Shaping a minibinder against glucose-6-phosphate isomerase

An asparagine sits on a loop of the target, glucose-6-phosphate isomerase from Planctomycetota, with a side-chain amide that can both donate and accept hydrogen bonds. Around it lie a proline-glycine loop and strands bearing leucine, isoleucine and valine. Our binder, 94 residues long, meets this site with two helices. All structures and binding effects described here are computed, and none is measured.

Target sequence: MATEPMVKDLDSGNQYQSLLKPPATNGLHAGRVYLEPGGQCGRHSTGQKEEMLVFLSGKGQALIEKKILPVGAGKIAYIPPNTEHNIVNNSNEPLSYIFCVMPVHDKE

Starting binder: DEEEDEDEEDEEAELAELERELQALLRELMNQETRLRYAILAEAAKASFNNGNKESFENLKSLKRQLRVVIALKRAVMERMAEYRAERRRRRHQ

Modelled complex:
């Protein structure tokens, strides 16, 4: 089944919004994450995927392996395969971002 | 070798910069912790006056959640700084 082009609105959203996933795509998964003040996405690994984060609003910290890096509106982050990370909102405002993950089919 | 000495200098400078960045973040987290503790006291006082006020209770919950994550991040920063300091000590003794 062939995939089709699409355009999708981001809602006014103060909650998770699923954006893209197979079979509507060929492998790309994307969603919009909303982290309230004091929220976090949870420590986990990318596994056999690579990930890009696009930060829409707010600010916080990315814990990527041994690094602690500031994130927020106007920034992107790249997370390689097999990389443990967490996104933490240590601010008093919501943090919103889009994640995009793509399976990696190359050898390690 | 002069190239090897320059490489060691670059690595030491990089570790020092990483530690300085973490020190700045630690200072901000300590400030956030203080502000949150005072905000929690203030919000608790409002909840007592308004007995059963839903907005005050939700605000208090949010402030406590924020404090918990600030404390956890502060601990993570302190752990990273200790790791960098230990690595810098090892390089000095080699």
């Amino acid at each position: 089944m062939a995939t089709e082009p699409m355009v999708k609105d981001l809602d006014s959203g103060n909650q998770y919004q699923s954006l893209l996933k197979p079979p509507a795509t060929n492998g790309l998964h994307a969603g919009r994450v909303y982290l309230e003040p004091g929220g976090q996405c949870g420590r986990h690994s990318t596994g056999q995927k690579e990930e890009m984060l696009v930060f829409l609003s707010g600010k916080g910290q990315a814990l990527i392996e041994k690094k602690i890096l500031p994130v927020g509106a106007g920034k992107i982050a790249y997370i390689p395969p097999n990389t443990e990370h967490n996104i933490v909102n240590n601010s008093n405002e919501p943090l919103s971002y889009i994640f995009c993950v793509m399976p990696v089919h190359d050898k390690e | 070798d002069e190239e090897e000495d320059e490489d060691e200098e670059d690595e030491e400078a990089e570790l020092a910069e990483l530690e300085r960045e973490l020190q700045a973040l630690l200072r901000e987290l300590m400030n956030q912790e203080t502000r949150l503790r005072y905000a929690i006291l203030a919000e608790a006082a409002k909840a007592s006056f308004n007995n059963g006020n839903k907005e005050s209770f939700e605000n208090l919950k949010s402030l406590k959640r924020q404090l918990r994550v600030v404390i956890a991040l502060k601990r993570a920063v302190m752990e990273r700084m200790a790791e960098y300091r230990a690595e810098r000590r090892r390089r000095r003794h080699q």

From the binder's first helix, Leu22, Leu25 and Gln32 reach target Ile68, Gln61 and that asparagine, Asn90, respectively. On the second helix, Arg65 and Gln66 meet the target loop around Pro37, Val69 and Leu73 lie against target Asn90 and its neighbours, and Arg80 and Glu83 engage target Lys66. Each candidate makes substitutions in the best binder so far, which we call the template.

The valine 69 to tryptophan substitution severely compromises predicted affinity for the target. Binder Val69 fits against target Gly38, Val88 and Asn90, whereas the tryptophan candidate cannot be placed reliably. The likely reason is that a large indole ring has no room where the second helix runs so close to the target.

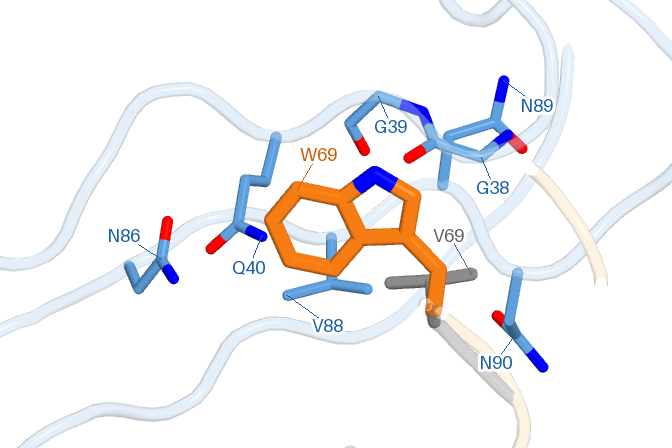
Valine 69 to tryptophan, overlaid on the template's pose, with the old side chain gray, the new one orange, and target residues including Gly38, Val88 and Asn90 blue. These views use one predicted model apiece and draw its polar contacts as dashes; the discussion ignores those that don't recur across predictions.

Asparagine 31 to alanine, applied to this binder, yields a tighter predicted binder. Neither residue at this first-helix position keeps a contact with the target, though binder Gln66 shifts from target Asn92 to Gly38. The contacts do not explain the gain; alanine's preference for helices may contribute. This candidate becomes the template.

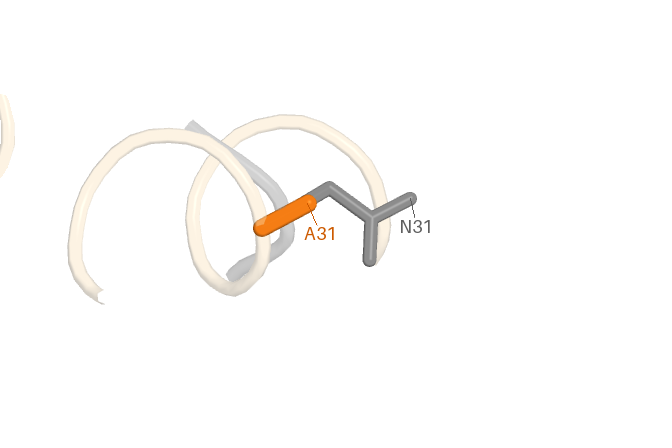
Asparagine 31 to alanine, with no target residue near enough to be drawn.

The binder is changed by arginine 80 to tyrosine. What follows for modelled binding is a large impairment. Arg80 lies along target Lys66 and Ile68 and hydrogen-bonds to the Lys66 backbone, but with tyrosine no dependable binding arrangement emerges. A rigid ring may fit poorly where a flexible chain can bend. Arg80 stays.

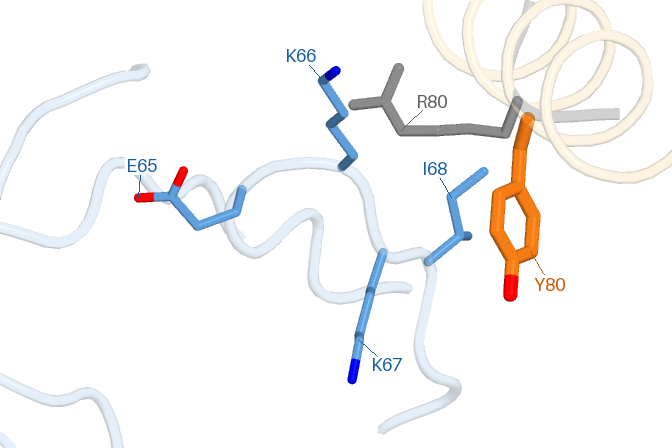
Arginine 80 to tyrosine, beside target Glu65, Lys66, Lys67 and Ile68.

If you change valine 69 to alanine, predicted binding goes up. Ala69 still touches target Gly38 and Asn90 but lets go of Val88, which binder Leu73 now reaches. Binder Gln32 adds a hydrogen bond to the target's Asn90 backbone, and binder Gln66 returns from target Gly38 to Asn92. Taken with the tryptophan result, this suggests that a small side chain lets the helix settle better. Ala69 joins the template.

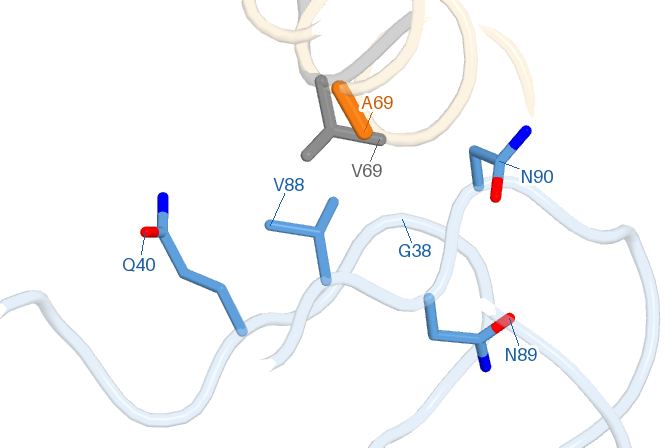
Valine 69 to alanine, near target Gly38, Val88 and Asn90.

The serine 62 to methionine substitution compromises computed affinity. Ser62, on the second helix, only grazes target Pro37. Methionine rests against that ring, but binder Arg65 loses its hydrogen bond to the proline's backbone. The new nonpolar contact may not repay that loss in this template, which keeps serine.

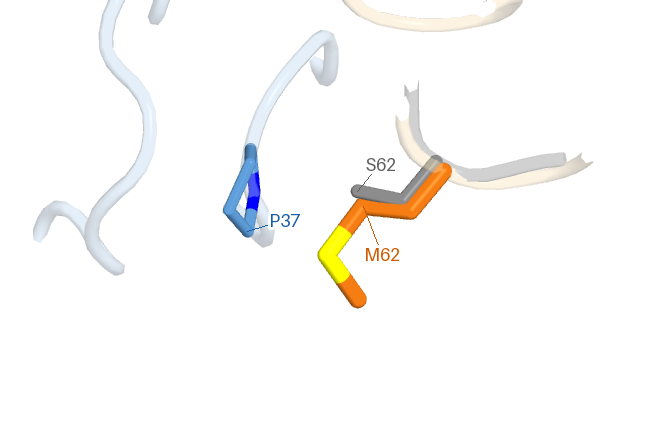
Serine 62 to methionine, next to target Pro37.

Leucine 73 to arginine yields a far looser binder in the prediction. Leu73 sits at the centre of the interface among target Gln61, Leu63, Val88 and Asn90, and the arginine candidate finds no convincing placement. This partly nonpolar patch probably cannot accommodate a long, charged group that needs water or a partner. Leu73 remains.

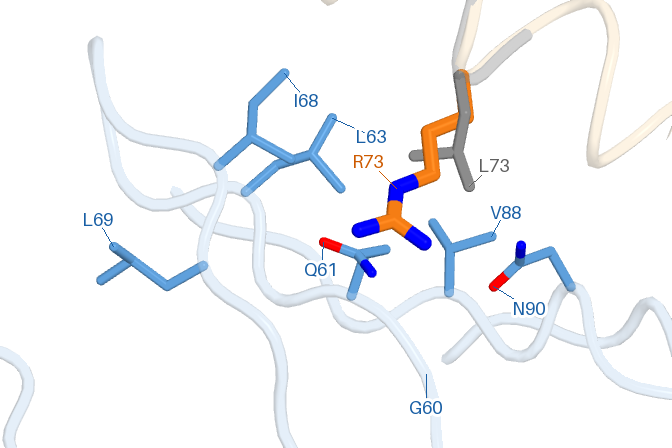
Leucine 73 to arginine, overlaid on the template's pose among target Gln61, Leu63, Val88 and Asn90.

The next change is glutamine 66 to threonine, and what follows is impaired predicted binding. Binder Gln66 leans on target Pro37 and Asn92, whereas threonine merely brushes their two loops, and binder Ala69 loses target Asn90. A short, branched side chain seems unable to span the gap. The template keeps glutamine.

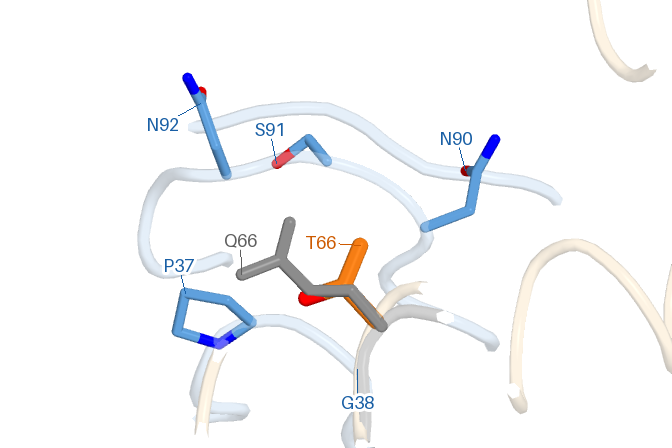
Glutamine 66 to threonine, with target Pro37, Gly38, Asn90, Ser91 and Asn92.

If you change leucine 18 to tyrosine and arginine 91 to isoleucine, modelled binding goes up. On the first helix, Leu18 has no lasting contact, while Tyr18 lies against target Lys67 and hydrogen-bonds to the backbone of target Ile68. Binder Leu22 loses its contact with that isoleucine, and binder position 91 holds no contact before or after. Tyrosine's reach and hydroxyl offer a plausible explanation, but neither substitution is tested alone. Both enter the template.

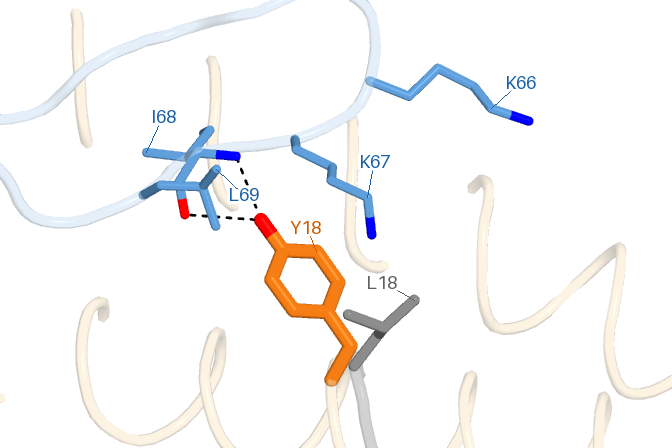
Leucine 18 to tyrosine, alongside target Lys66, Lys67, Ile68 and Leu69.

The glutamate 83 to alanine substitution spares predicted affinity. Although Glu83 forms a salt bridge with target Lys66 in the starting design, it hardly reaches that lysine in the present template. Alanine gives up the contact, and binder Leu22 regains target Ile68. The charge appears dispensable, but with nothing gained overall, the template stands.

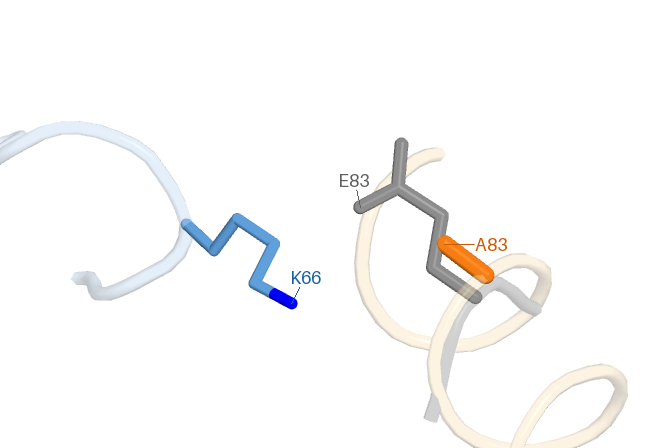
Glutamate 83 to alanine, near target Lys66.

Arginine 80 to serine yields a binder predicted to be about equivalent to the template. Here Arg80 hydrogen-bonds to the backbone of target Glu65 and lies along Lys66 and Ile68. Serine instead bonds to the target's Lys66 backbone, while binder Tyr84 loses its own bond there and binder Glu83 settles against the lysine. The earlier trouble with tyrosine therefore probably reflects shape more than lost charge. The template is unchanged.

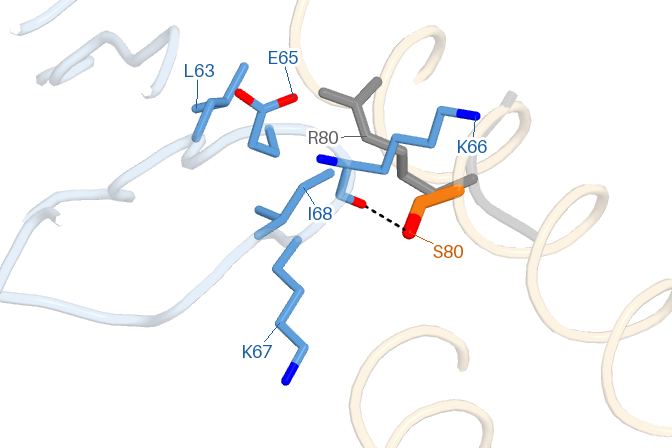
Arginine 80 to serine, with target Glu65, Lys66 and Ile68.

The binder is changed by glutamine 32 to lysine and alanine 76 to arginine. What follows is a severe impairment of computed binding. Gln32 hydrogen-bonds to both the side chain and backbone of target Asn90, and Ala76 skims target Leu63 and Ile68. The candidate has no well-defined bound position. Lysine cannot accept a hydrogen bond, and arginine may crowd a nonpolar surface, so either could be responsible. Neither is kept.

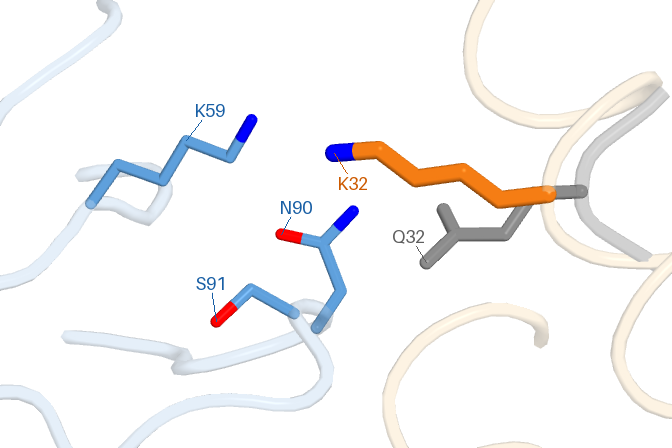
Glutamine 32 to lysine, overlaid on the template's pose near target Lys59, Asn90 and Ser91.

If you change glutamate 83 to threonine, predicted binding stays put. Both side chains make only glancing contact with target Lys66. As with alanine, this position seems too peripheral to matter much, and Glu83 stays.

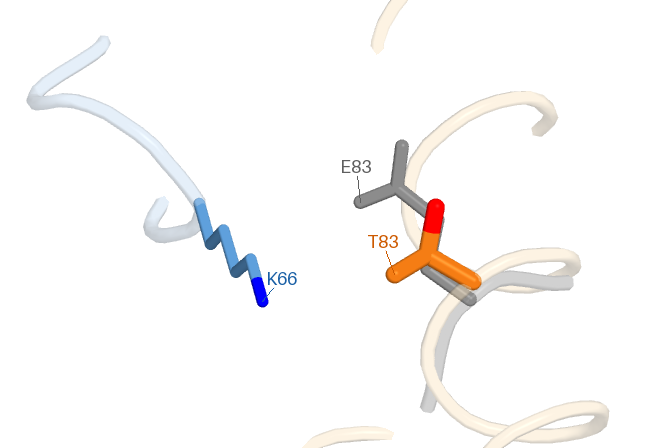
Glutamate 83 to threonine, beside target Lys66.

The paired substitutions alanine 72 to methionine and arginine 90 to glutamate leave modelled affinity about the same. From the second helix, methionine reaches target Val88, which Ala72 does not, while binder position 90 has no stable contact with either charge. An added contact need not improve a design, and the pair is set aside.

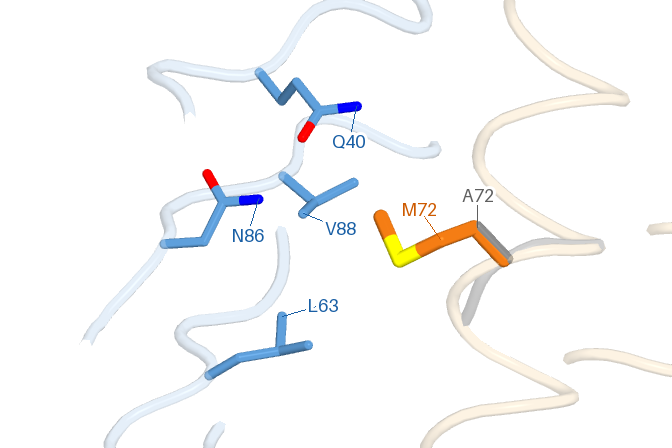
Alanine 72 to methionine, with target Gln40, Leu63, Asn86 and Val88.

Leucine 25 to lysine and valine 77 to alanine, applied together, yield a much looser predicted binder. Leu25 rests on target Gln61 and Val77 on target Ile68, one from each helix, and without them no trustworthy complex emerges. Loss of nonpolar packing is a reasonable inference, though we cannot divide the effect between the two. Both original residues stay.

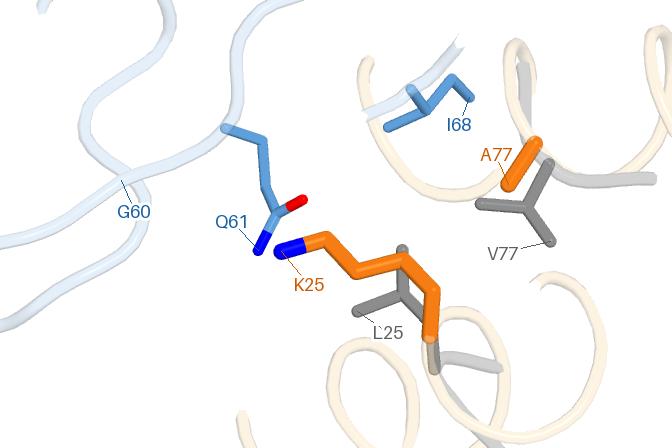
Leucine 25 to lysine and valine 77 to alanine, overlaid on the template's pose by target Gly60, Gln61 and Ile68.

The binder is changed by valine 77 to threonine and glutamate 83 to serine, with no net effect on predicted binding. Threonine, shaped like valine but more polar, only skims target Ile68, while serine hydrogen-bonds to target Lys66. Binder Leu22 regains target Ile68, binder Tyr18 loses its hydrogen bond, and binder Leu25 leaves target Gln61. These shifts may roughly cancel, and the template stands.

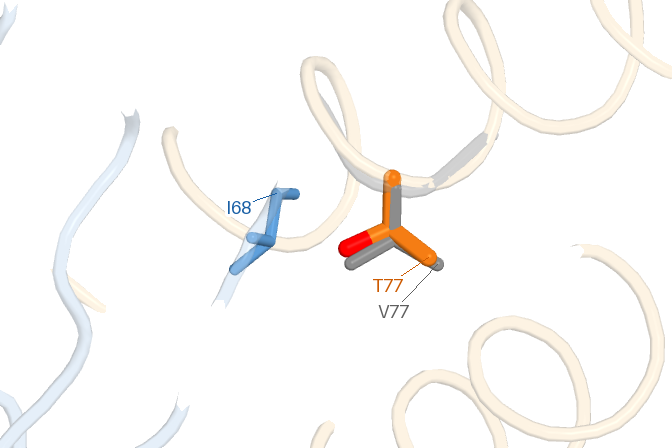
Valine 77 to threonine, next to target Ile68.

If you change leucine 73 to arginine again, now in the template carrying Tyr18 and Ile91, computed binding goes down sharply. Leucine's contacts with target Gln61, Leu63, Val88 and Asn90 once more give way to an uncertain placement. The intervening gain apparently cannot offset arginine at the centre, so leucine is retained.

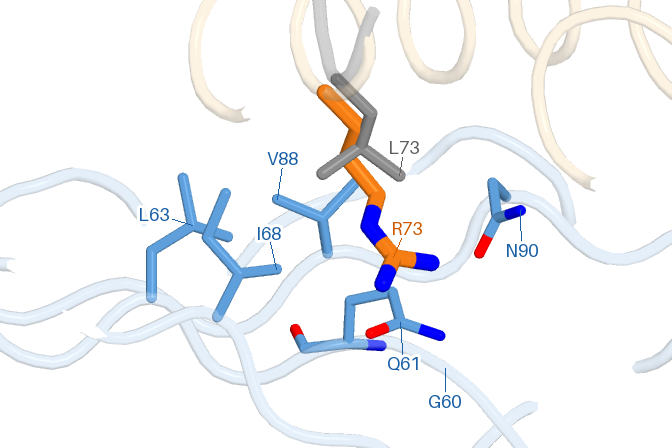
Leucine 73 to arginine, overlaid on the template's pose with target Gln61, Leu63, Ile68, Val88 and Asn90.

Serine 62 to methionine, combined with alanine 72 to methionine, spares predicted affinity. Where the small residues make little or no contact, Met62 meets target Pro37 and Met72 meets target Val88, and binder Arg65 again loses its bond to the Pro37 backbone. Met72 might offset the cost of Met62, but the template has also changed since Met62 was tried alone. Neither is adopted.

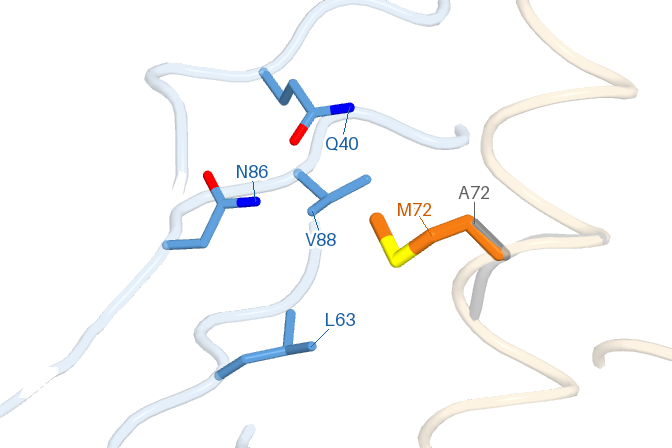
Alanine 72 to methionine, near target Gln40, Leu63, Asn86 and Val88.

Serine 62 to isoleucine and glutamine 66 to tyrosine yield a far looser modelled binder. Isoleucine loses serine's faint touch on target Pro37. Tyrosine also leaves that proline, lying along target Asn90, Ser91 and Asn92 and bonding to the Asn90 backbone, while binder Ala69 loses Asn90. The ring may disturb the helix's seating, although its effect is not separated from isoleucine's. The template keeps its residues.

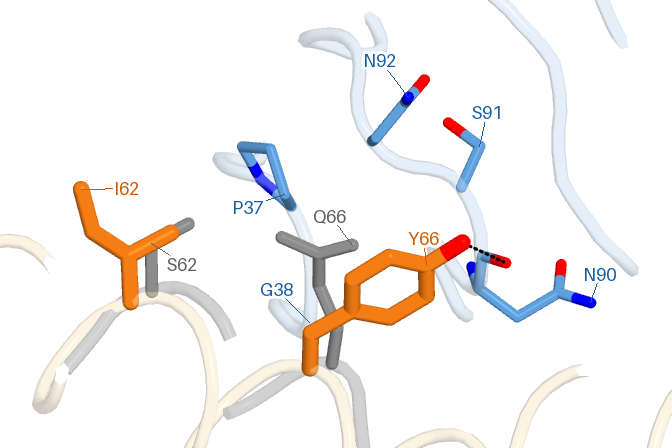
Glutamine 66 to tyrosine and serine 62 to isoleucine, with target Pro37, Asn90, Ser91 and Asn92.

The binder is changed by arginine 65 to lysine and valine 77 to leucine. What follows for predicted binding is impairment. Lysine preserves the salt bridge to target Glu36 and the contact with Gly38, but lacks arginine's packing against Glu36 and its bond to the Pro37 backbone. Leucine still meets target Ile68, yet binder Tyr18 loses target Lys67 and binder Tyr84 loses its bond to target Lys66. Either the missing guanidinium group or leucine's extra bulk could matter, and neither substitution is kept.

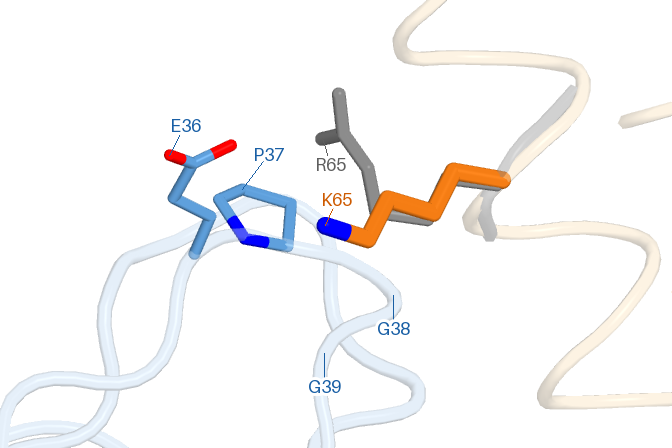
Arginine 65 to lysine, beside target Glu36, Pro37, Gly38 and Gly39.

The best design overall carries leucine 18 to tyrosine, asparagine 31 to alanine, valine 69 to alanine and arginine 91 to isoleucine. It is predicted to bind far better than the start, with a confidently modelled interface.

Final binder: DEEEDEDEEDEEAELAEYERELQALLRELMAQETRLRYAILAEAAKASFNNGNKESFENLKSLKRQLRAVIALKRAVMERMAEYRAERRRIRHQ

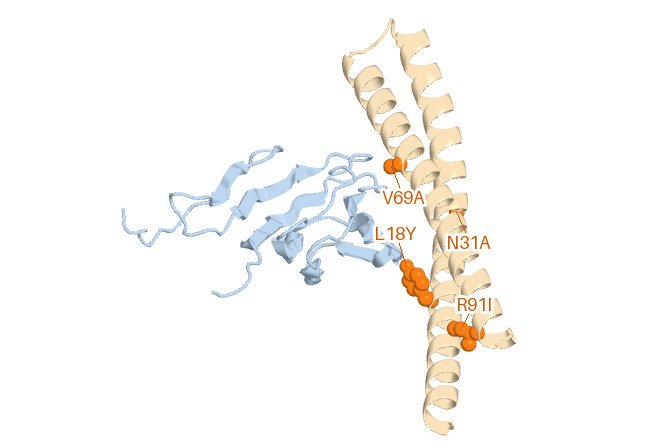
The whole final complex, with the target pale blue, the binder pale orange and side chains that differ from the start as orange spheres.

Against this target, the predictions favor a close-fitting, uncharged centre: a small residue at binder position 69, leucine at 73 against target Leu63 and Val88, and glutamine at 66 spanning target Pro37 and Asn92. Alanine is also preferred at binder position 31, outside the contacts. On the weaker evidence of paired substitutions, they favor nonpolar packing from binder Leu25 and Val77, along with side chains that hydrogen-bond to the target's backbone: binder Gln32 to Asn90, Tyr18 to Ile68, and Arg65 to Pro37, the last also pairing with target Glu36.

Binder position 83 is permissive, and position 80 accepts arginine or serine. The predictions argue against a large ring at binder positions 69 or 80, arginine at 73 and threonine at 66, and they suggest caution with new positive charges at 25, 32 or 76. Extra bulk at 62 or 72 brings no predicted gain in these candidates, even where it adds a contact.